How do you cover a greasy helical surface that has charged residues all around it? That is the problem a nanobody (VHH) faces at this site on a DUF2695 domain-containing protein, where aromatic and aliphatic side chains lie beside carboxylates and arginines that need either water or a polar partner.

Target sequence: MPESSIDTEVETWLRDVAADLTEPRPHECLLCFVRRMLEEFGCRTTLRFAVRYRDLRAPRAVGLERRLGDKGGFCDCEIFMNGWSAARHLWTPEVAVERDGWTEVLEESEPPASMPDCTGVRCGSTQPCTLWEPRRRW

Starting nanobody: QLQLVESGGGLVQAGGSMRLSCAASGSIIGYAMGWHRQAPGKQRELVAAIGGRGTIYDDSVKGRFTISRDNTKNTVYLQMNSLKVEDTAVYYCARLDVFPPSYPYWGQGTQVTVSS

The structures and effects on binding described here are a prediction model's estimates, and none has been measured. Numbering is sequential along each chain and follows no antibody scheme.

At the start, the binder's CDR2 meets target V17, D20, L21 and E40, its CDR3 stretches from target L14 to R52, and its framework rests against target E9 and W13. Each trial modifies the working design, meaning the best one so far.

## Trial 1: positions 52 and 56

Replacing G with S at position 52 and I with Y at position 56, both in CDR2, ranks worse. Originally, the G52 backbone hydrogen-bonds to target E40, and I56 lies against target V17, D20 and L21. The variant cannot be placed reliably. Added bulk at either position could be responsible.

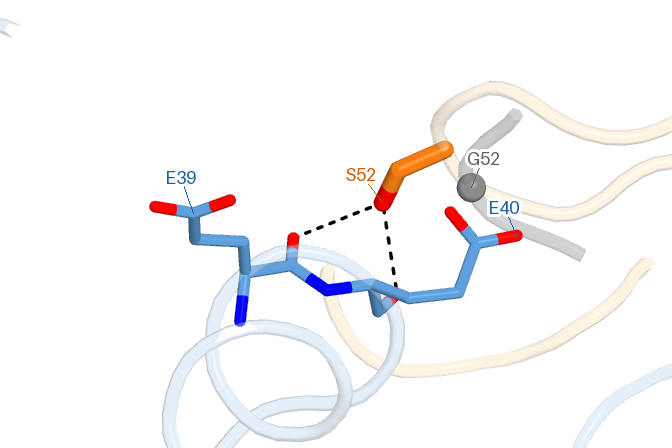
G to S at position 52 near target E39 and E40, with the old side chain gray, the new one orange and target residues blue. These views use one predicted model apiece and draw its polar contacts as dashes; the description keeps to bonds found in a majority of the models.

## Trial 2: position 54

G to R at position 54 leaves the ranking about unchanged. The glycine only grazes target L21 and E40, whereas arginine forms salt bridges with target D16 and D20 and lies along W13 and V17. However, the binder shifts, losing the bond from G52 to target E40 and the contact of V98 with target T22. The gains and losses plausibly cancel.

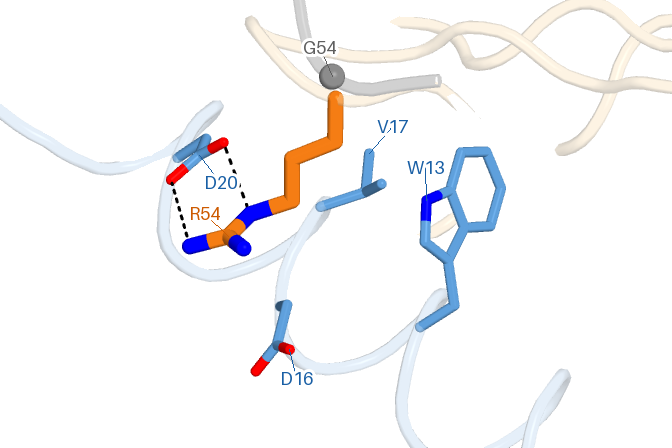
G to R at position 54 with target W13, D16, V17 and D20, the old binder superimposed on the new pose.

## Trial 3: positions 98 and 99

With V to D at position 98 and F to E at position 99, the modelled interaction gets weaker. In CDR3, V98 sits against target T22 and F41, and F99 against target R48 and R52. Acids might seem suited to those arginines, but no trustworthy pose emerges. The cost of stripping water from a carboxylate may outweigh the attraction.

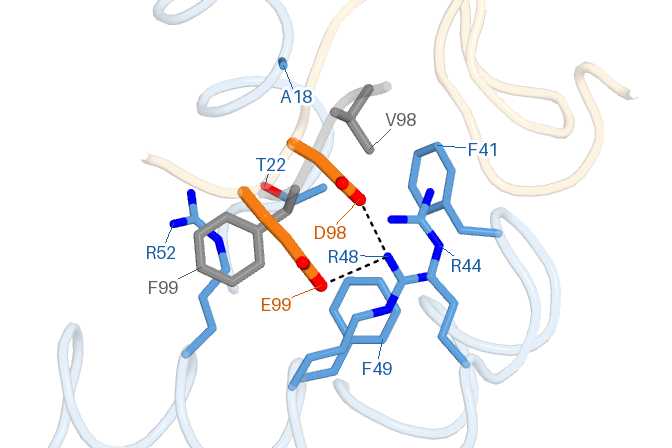
V to D at position 98 and F to E at position 99, with target T22, F41, R48 and R52.

## Trial 4: position 102

S to E at position 102 scores about level with the working design. The serine hardly reaches target L14, and glutamate finds no lasting partner, so this CDR3 position probably faces mostly solvent. Binder P101 picks up a contact with target R15, to no evident benefit.

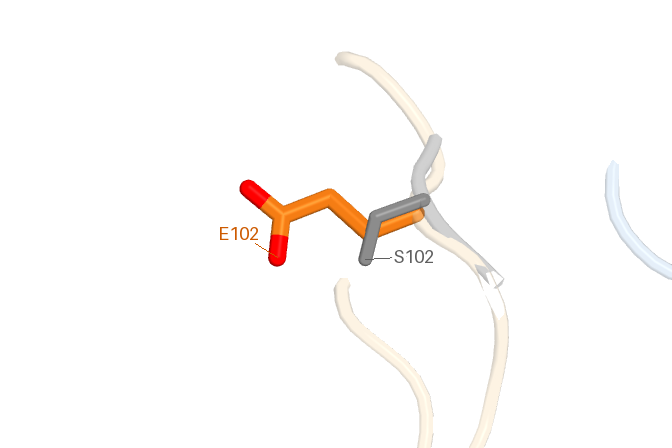
S to E at position 102, with no target residue near enough to draw.

## Trial 5: position 56

I to L at position 56 is expected to hurt. Isoleucine fits against target V17, D20 and L21, while the leucine variant has no dependable pose. Since the two are equal in size, the position of the branch may matter, either for packing or for the local backbone.

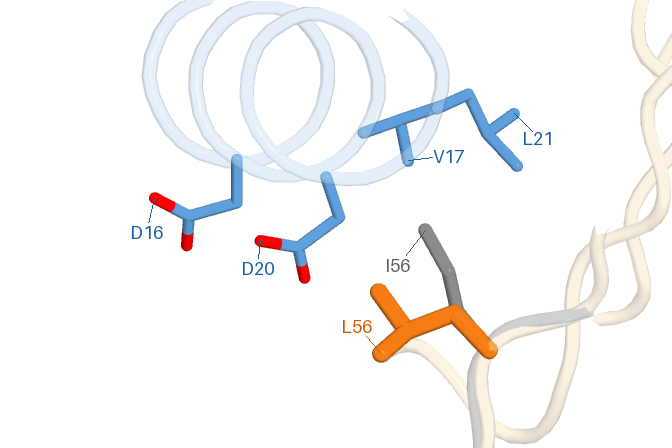
I to L at position 56 with target D16, V17, D20 and L21, the variant superimposed on the earlier pose.

## Trial 6: positions 52 and 102

Combining G to M at position 52 with S to I at position 102 scores below the working design. Its placement on the target is uncertain. G52 bonds to target E40 while S102 contributes little, which makes methionine the likelier cause, though the pair does not separate them.

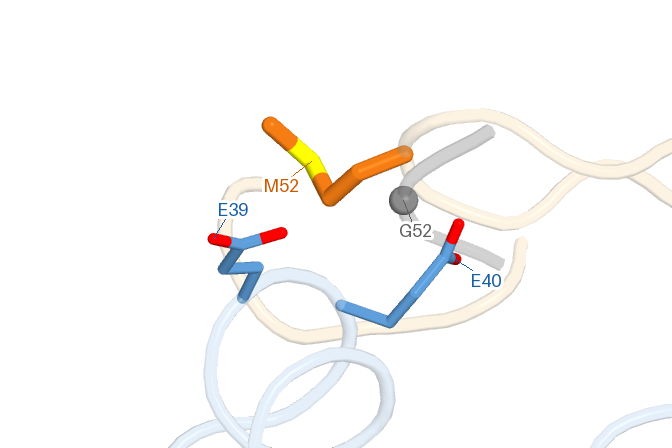
G to M at position 52 beside target E39 and E40.

## Trial 7: position 53

R to S at position 53 ranks better and becomes the working design. Arginine merely brushes target E40, despite their opposite charges. Serine hydrogen-bonds to it through both backbone and side chain, suggesting that a short, well-placed donor serves this carboxylate better than a long, flexible cation.

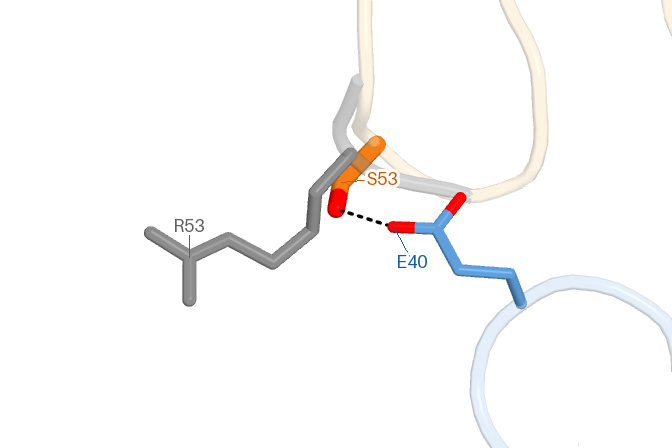
R to S at position 53 beside target E40.

## Trial 8: position 99

With F to Q at position 99, the modelled interaction gets stronger, and the replacement is kept. Glutamine preserves the backbone hydrogen bond to target R48 and the packing against target R48 and R52, and also reaches target F49. A flexible polar side chain may fit among these arginines more easily than a rigid ring.

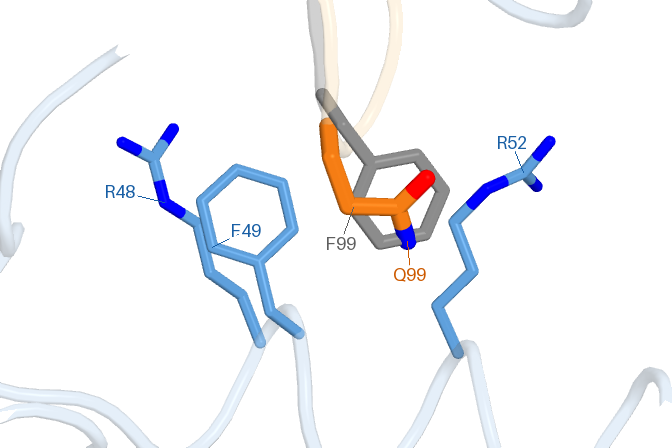
F to Q at position 99 with target R48, F49 and R52.

## Trial 9: position 30

G to L at position 30, in CDR1, is expected to give a weaker binder. Glycine skims target F41 and R44. Leucine settles against target F41 and G42, but the backbone bond from binder S53 to target E40 disappears, apparently a poor trade.

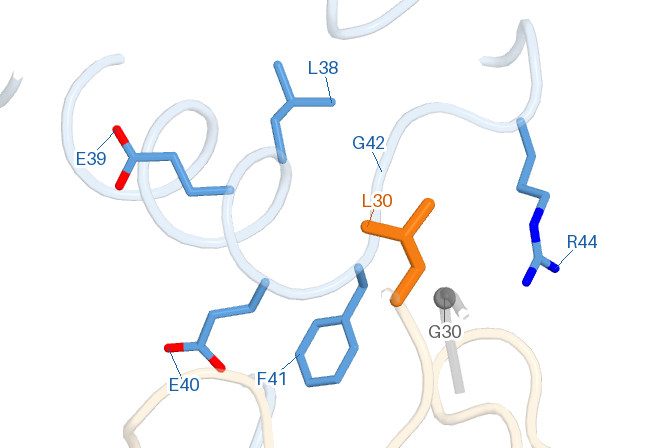
G to L at position 30 with target E40, F41, G42 and R44.

## Trial 10: position 54

G to K at position 54 ranks about the same and is not kept. The glycine backbone now bonds to target E40. Lysine exchanges that for a hydrogen bond to the target D20 backbone and contact with L21, while binder Y31 meets target R44. The exchange seems roughly even.

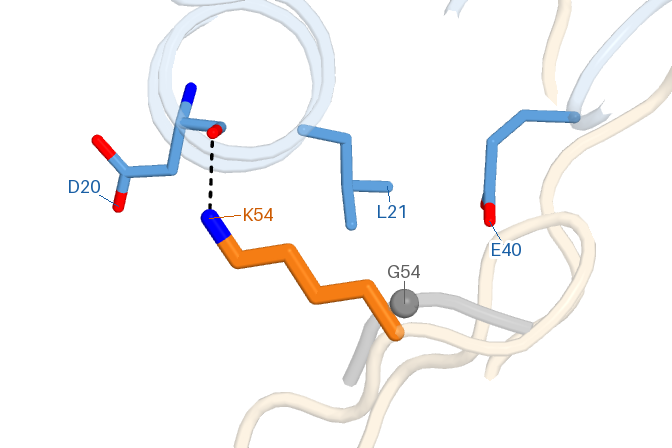
G to K at position 54 with target D20, L21 and E40.

## Trial 11: positions 51 and 53

G to A at position 51 with S to N at position 53 ranks far worse. Alanine rests on target F41, which glycine scarcely touches, and binder H36 gains target L14. But asparagine loses serine's bonds to target E40, the G52 and G54 backbones each lose a bond to it, and binder L46 leaves target V17. Disruption around E40 probably explains the drop, and either replacement could cause it.

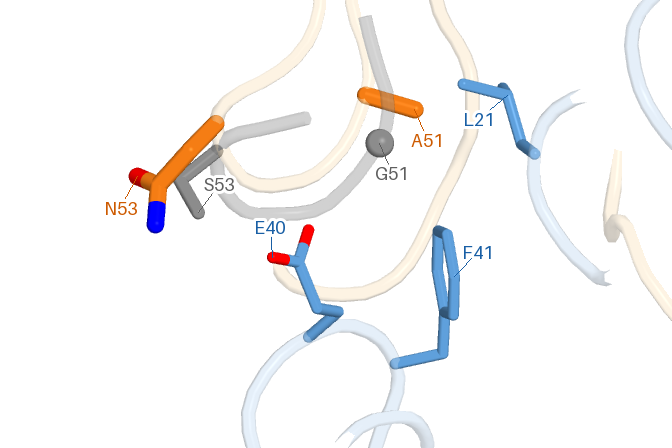
G to A at position 51 and S to N at position 53, with target L21, E40 and F41.

## Trial 12: positions 52 and 54

Pairing G to R at position 52 with G to K at position 54 scores far below the working design. Lysine behaves as in trial 10, where it is neutral, which points to the arginine. That residue bonds to the target E39 backbone and still engages E40, but lacks glycine's backbone-to-backbone bond with E40. Such a close approach may require glycine.

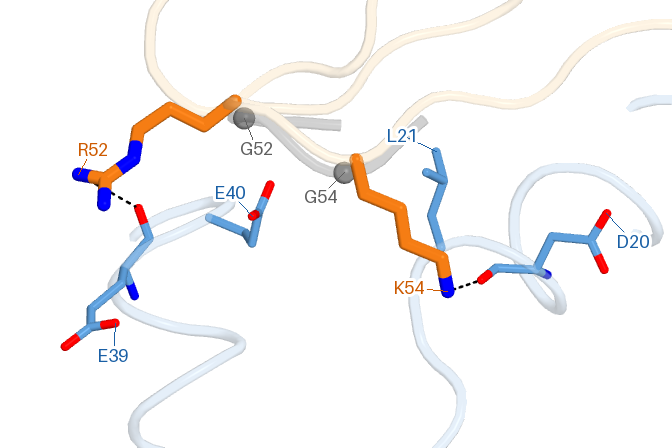
G to R at position 52 and G to K at position 54, with target D20, L21, E39 and E40.

## Trial 13: positions 54 and 96

Together, G to E at position 54 and L to F at position 96 are expected to help, and both carry forward. In CDR3, leucine contacts only target L14, whereas phenylalanine spans W13, L14 and V17. Binder P101 also gains target L14. E54 keeps the backbone bond to target E40 and packs against it, although this brings like charges close. Fuller hydrophobic coverage is a plausible explanation, but neither replacement is tested alone.

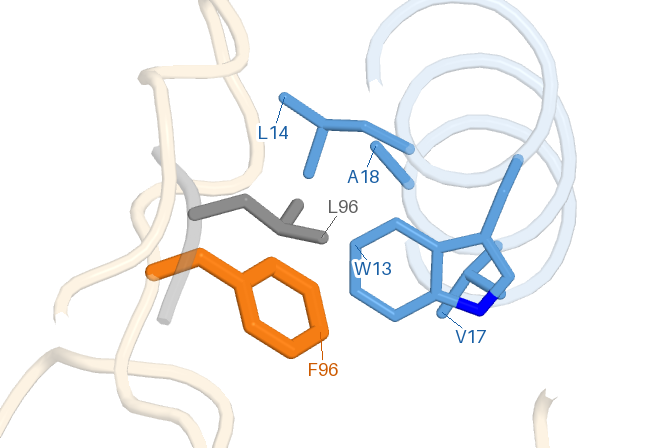
L to F at position 96 with target W13, L14, V17 and A18.

## Trial 14: position 103

Y to F at position 103 makes little difference to the ranking, so tyrosine stays. Tyrosine hydrogen-bonds to target D7 and leans on V10, while phenylalanine only grazes D7. The contacts do not explain why this loss is tolerated.

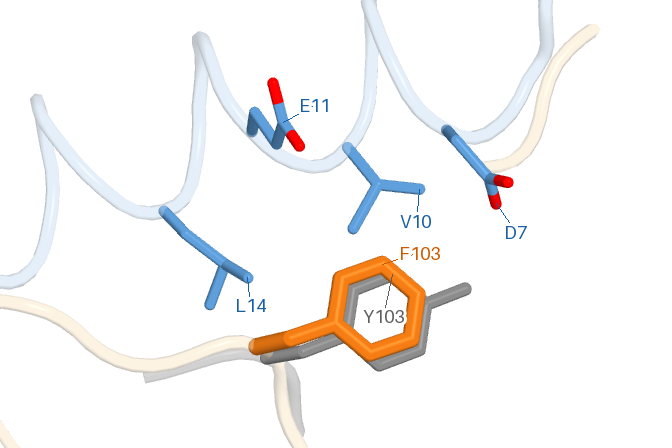
Y to F at position 103 with target D7, V10, E11 and L14.

## Trial 15: positions 30 and 51

After G to H at position 30 and G to A at position 51, the modelled interaction gets much weaker. Histidine keeps the backbone bond to target R44 and adds contacts with E40, F41 and G42. Alanine presses on target L21 and F41, binder E54 reaches target L21, and binder D97 pairs with target R48. These gains seem unable to offset the losses: G52's backbone-to-backbone bond with target E40, S53's backbone bond to it, and L46's contact with target V17.

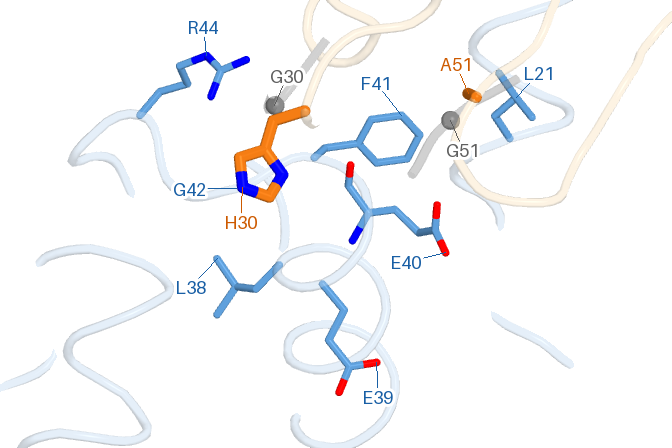
G to H at position 30 and G to A at position 51, with target L21, E40, F41, G42 and R44.

## Trial 16: positions 52 and 99

G to S at position 52 with Q to F at position 99 is expected to give a much weaker binder. Serine still touches target E40 but loses the backbone-to-backbone bond. Phenylalanine gives up target F49, reversing trial 8, and binder V98 and P101 both leave target A18. Both replacements may contribute.

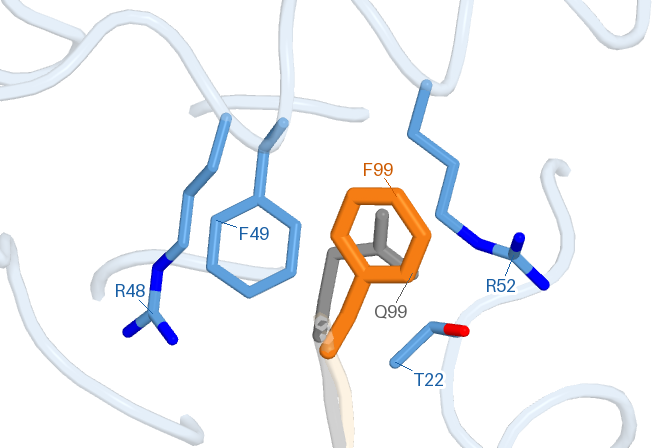
Q to F at position 99 with target T22, R48, F49 and R52.

## What the predictions favor

The best design is that of trial 13, which ranks far better than the start. It carries R to S at position 53, G to E at 54, L to F at 96 and F to Q at 99.

Final nanobody: QLQLVESGGGLVQAGGSMRLSCAASGSIIGYAMGWHRQAPGKQRELVAAIGGSETIYDDSVKGRFTISRDNTKNTVYLQMNSLKVEDTAVYYCARFDVQPPSYPYWGQGTQVTVSS

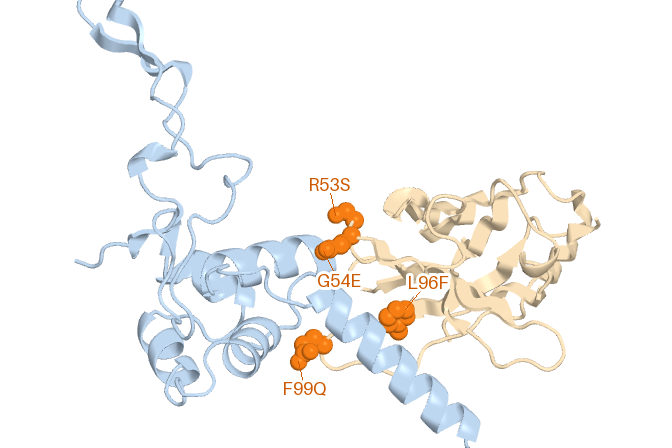
The final complex, with the target pale blue, the binder pale orange and side chains that differ from the start as orange spheres.

The predictions favor a CDR2 that holds target E40 closely, using the backbone of positions 52 to 54 and a small hydroxyl side chain at 53. Glycine is the safest choice at binder positions 30, 51 and 52. Every variant replacing one ranks lower, although 51 and 52 change only alongside other residues.

On the target's hydrophobic surface, the favored binder has isoleucine at 56, valine at 98 and an aromatic ring at 96 (tested only with E54), supported by framework H36, L46 and W106. Near the target's arginines, binder D97 supplies a salt bridge and glutamine is preferred to phenylalanine at 99. Position 54 accepts either charge, 102 tolerates glutamate, and 103 can spare its hydroxyl.

The predictions argue against leucine at 56, paired acids at 98 and 99, and bulk that adds contacts at the expense of the close hydrogen bonding between binder G52 and S53 and target E40.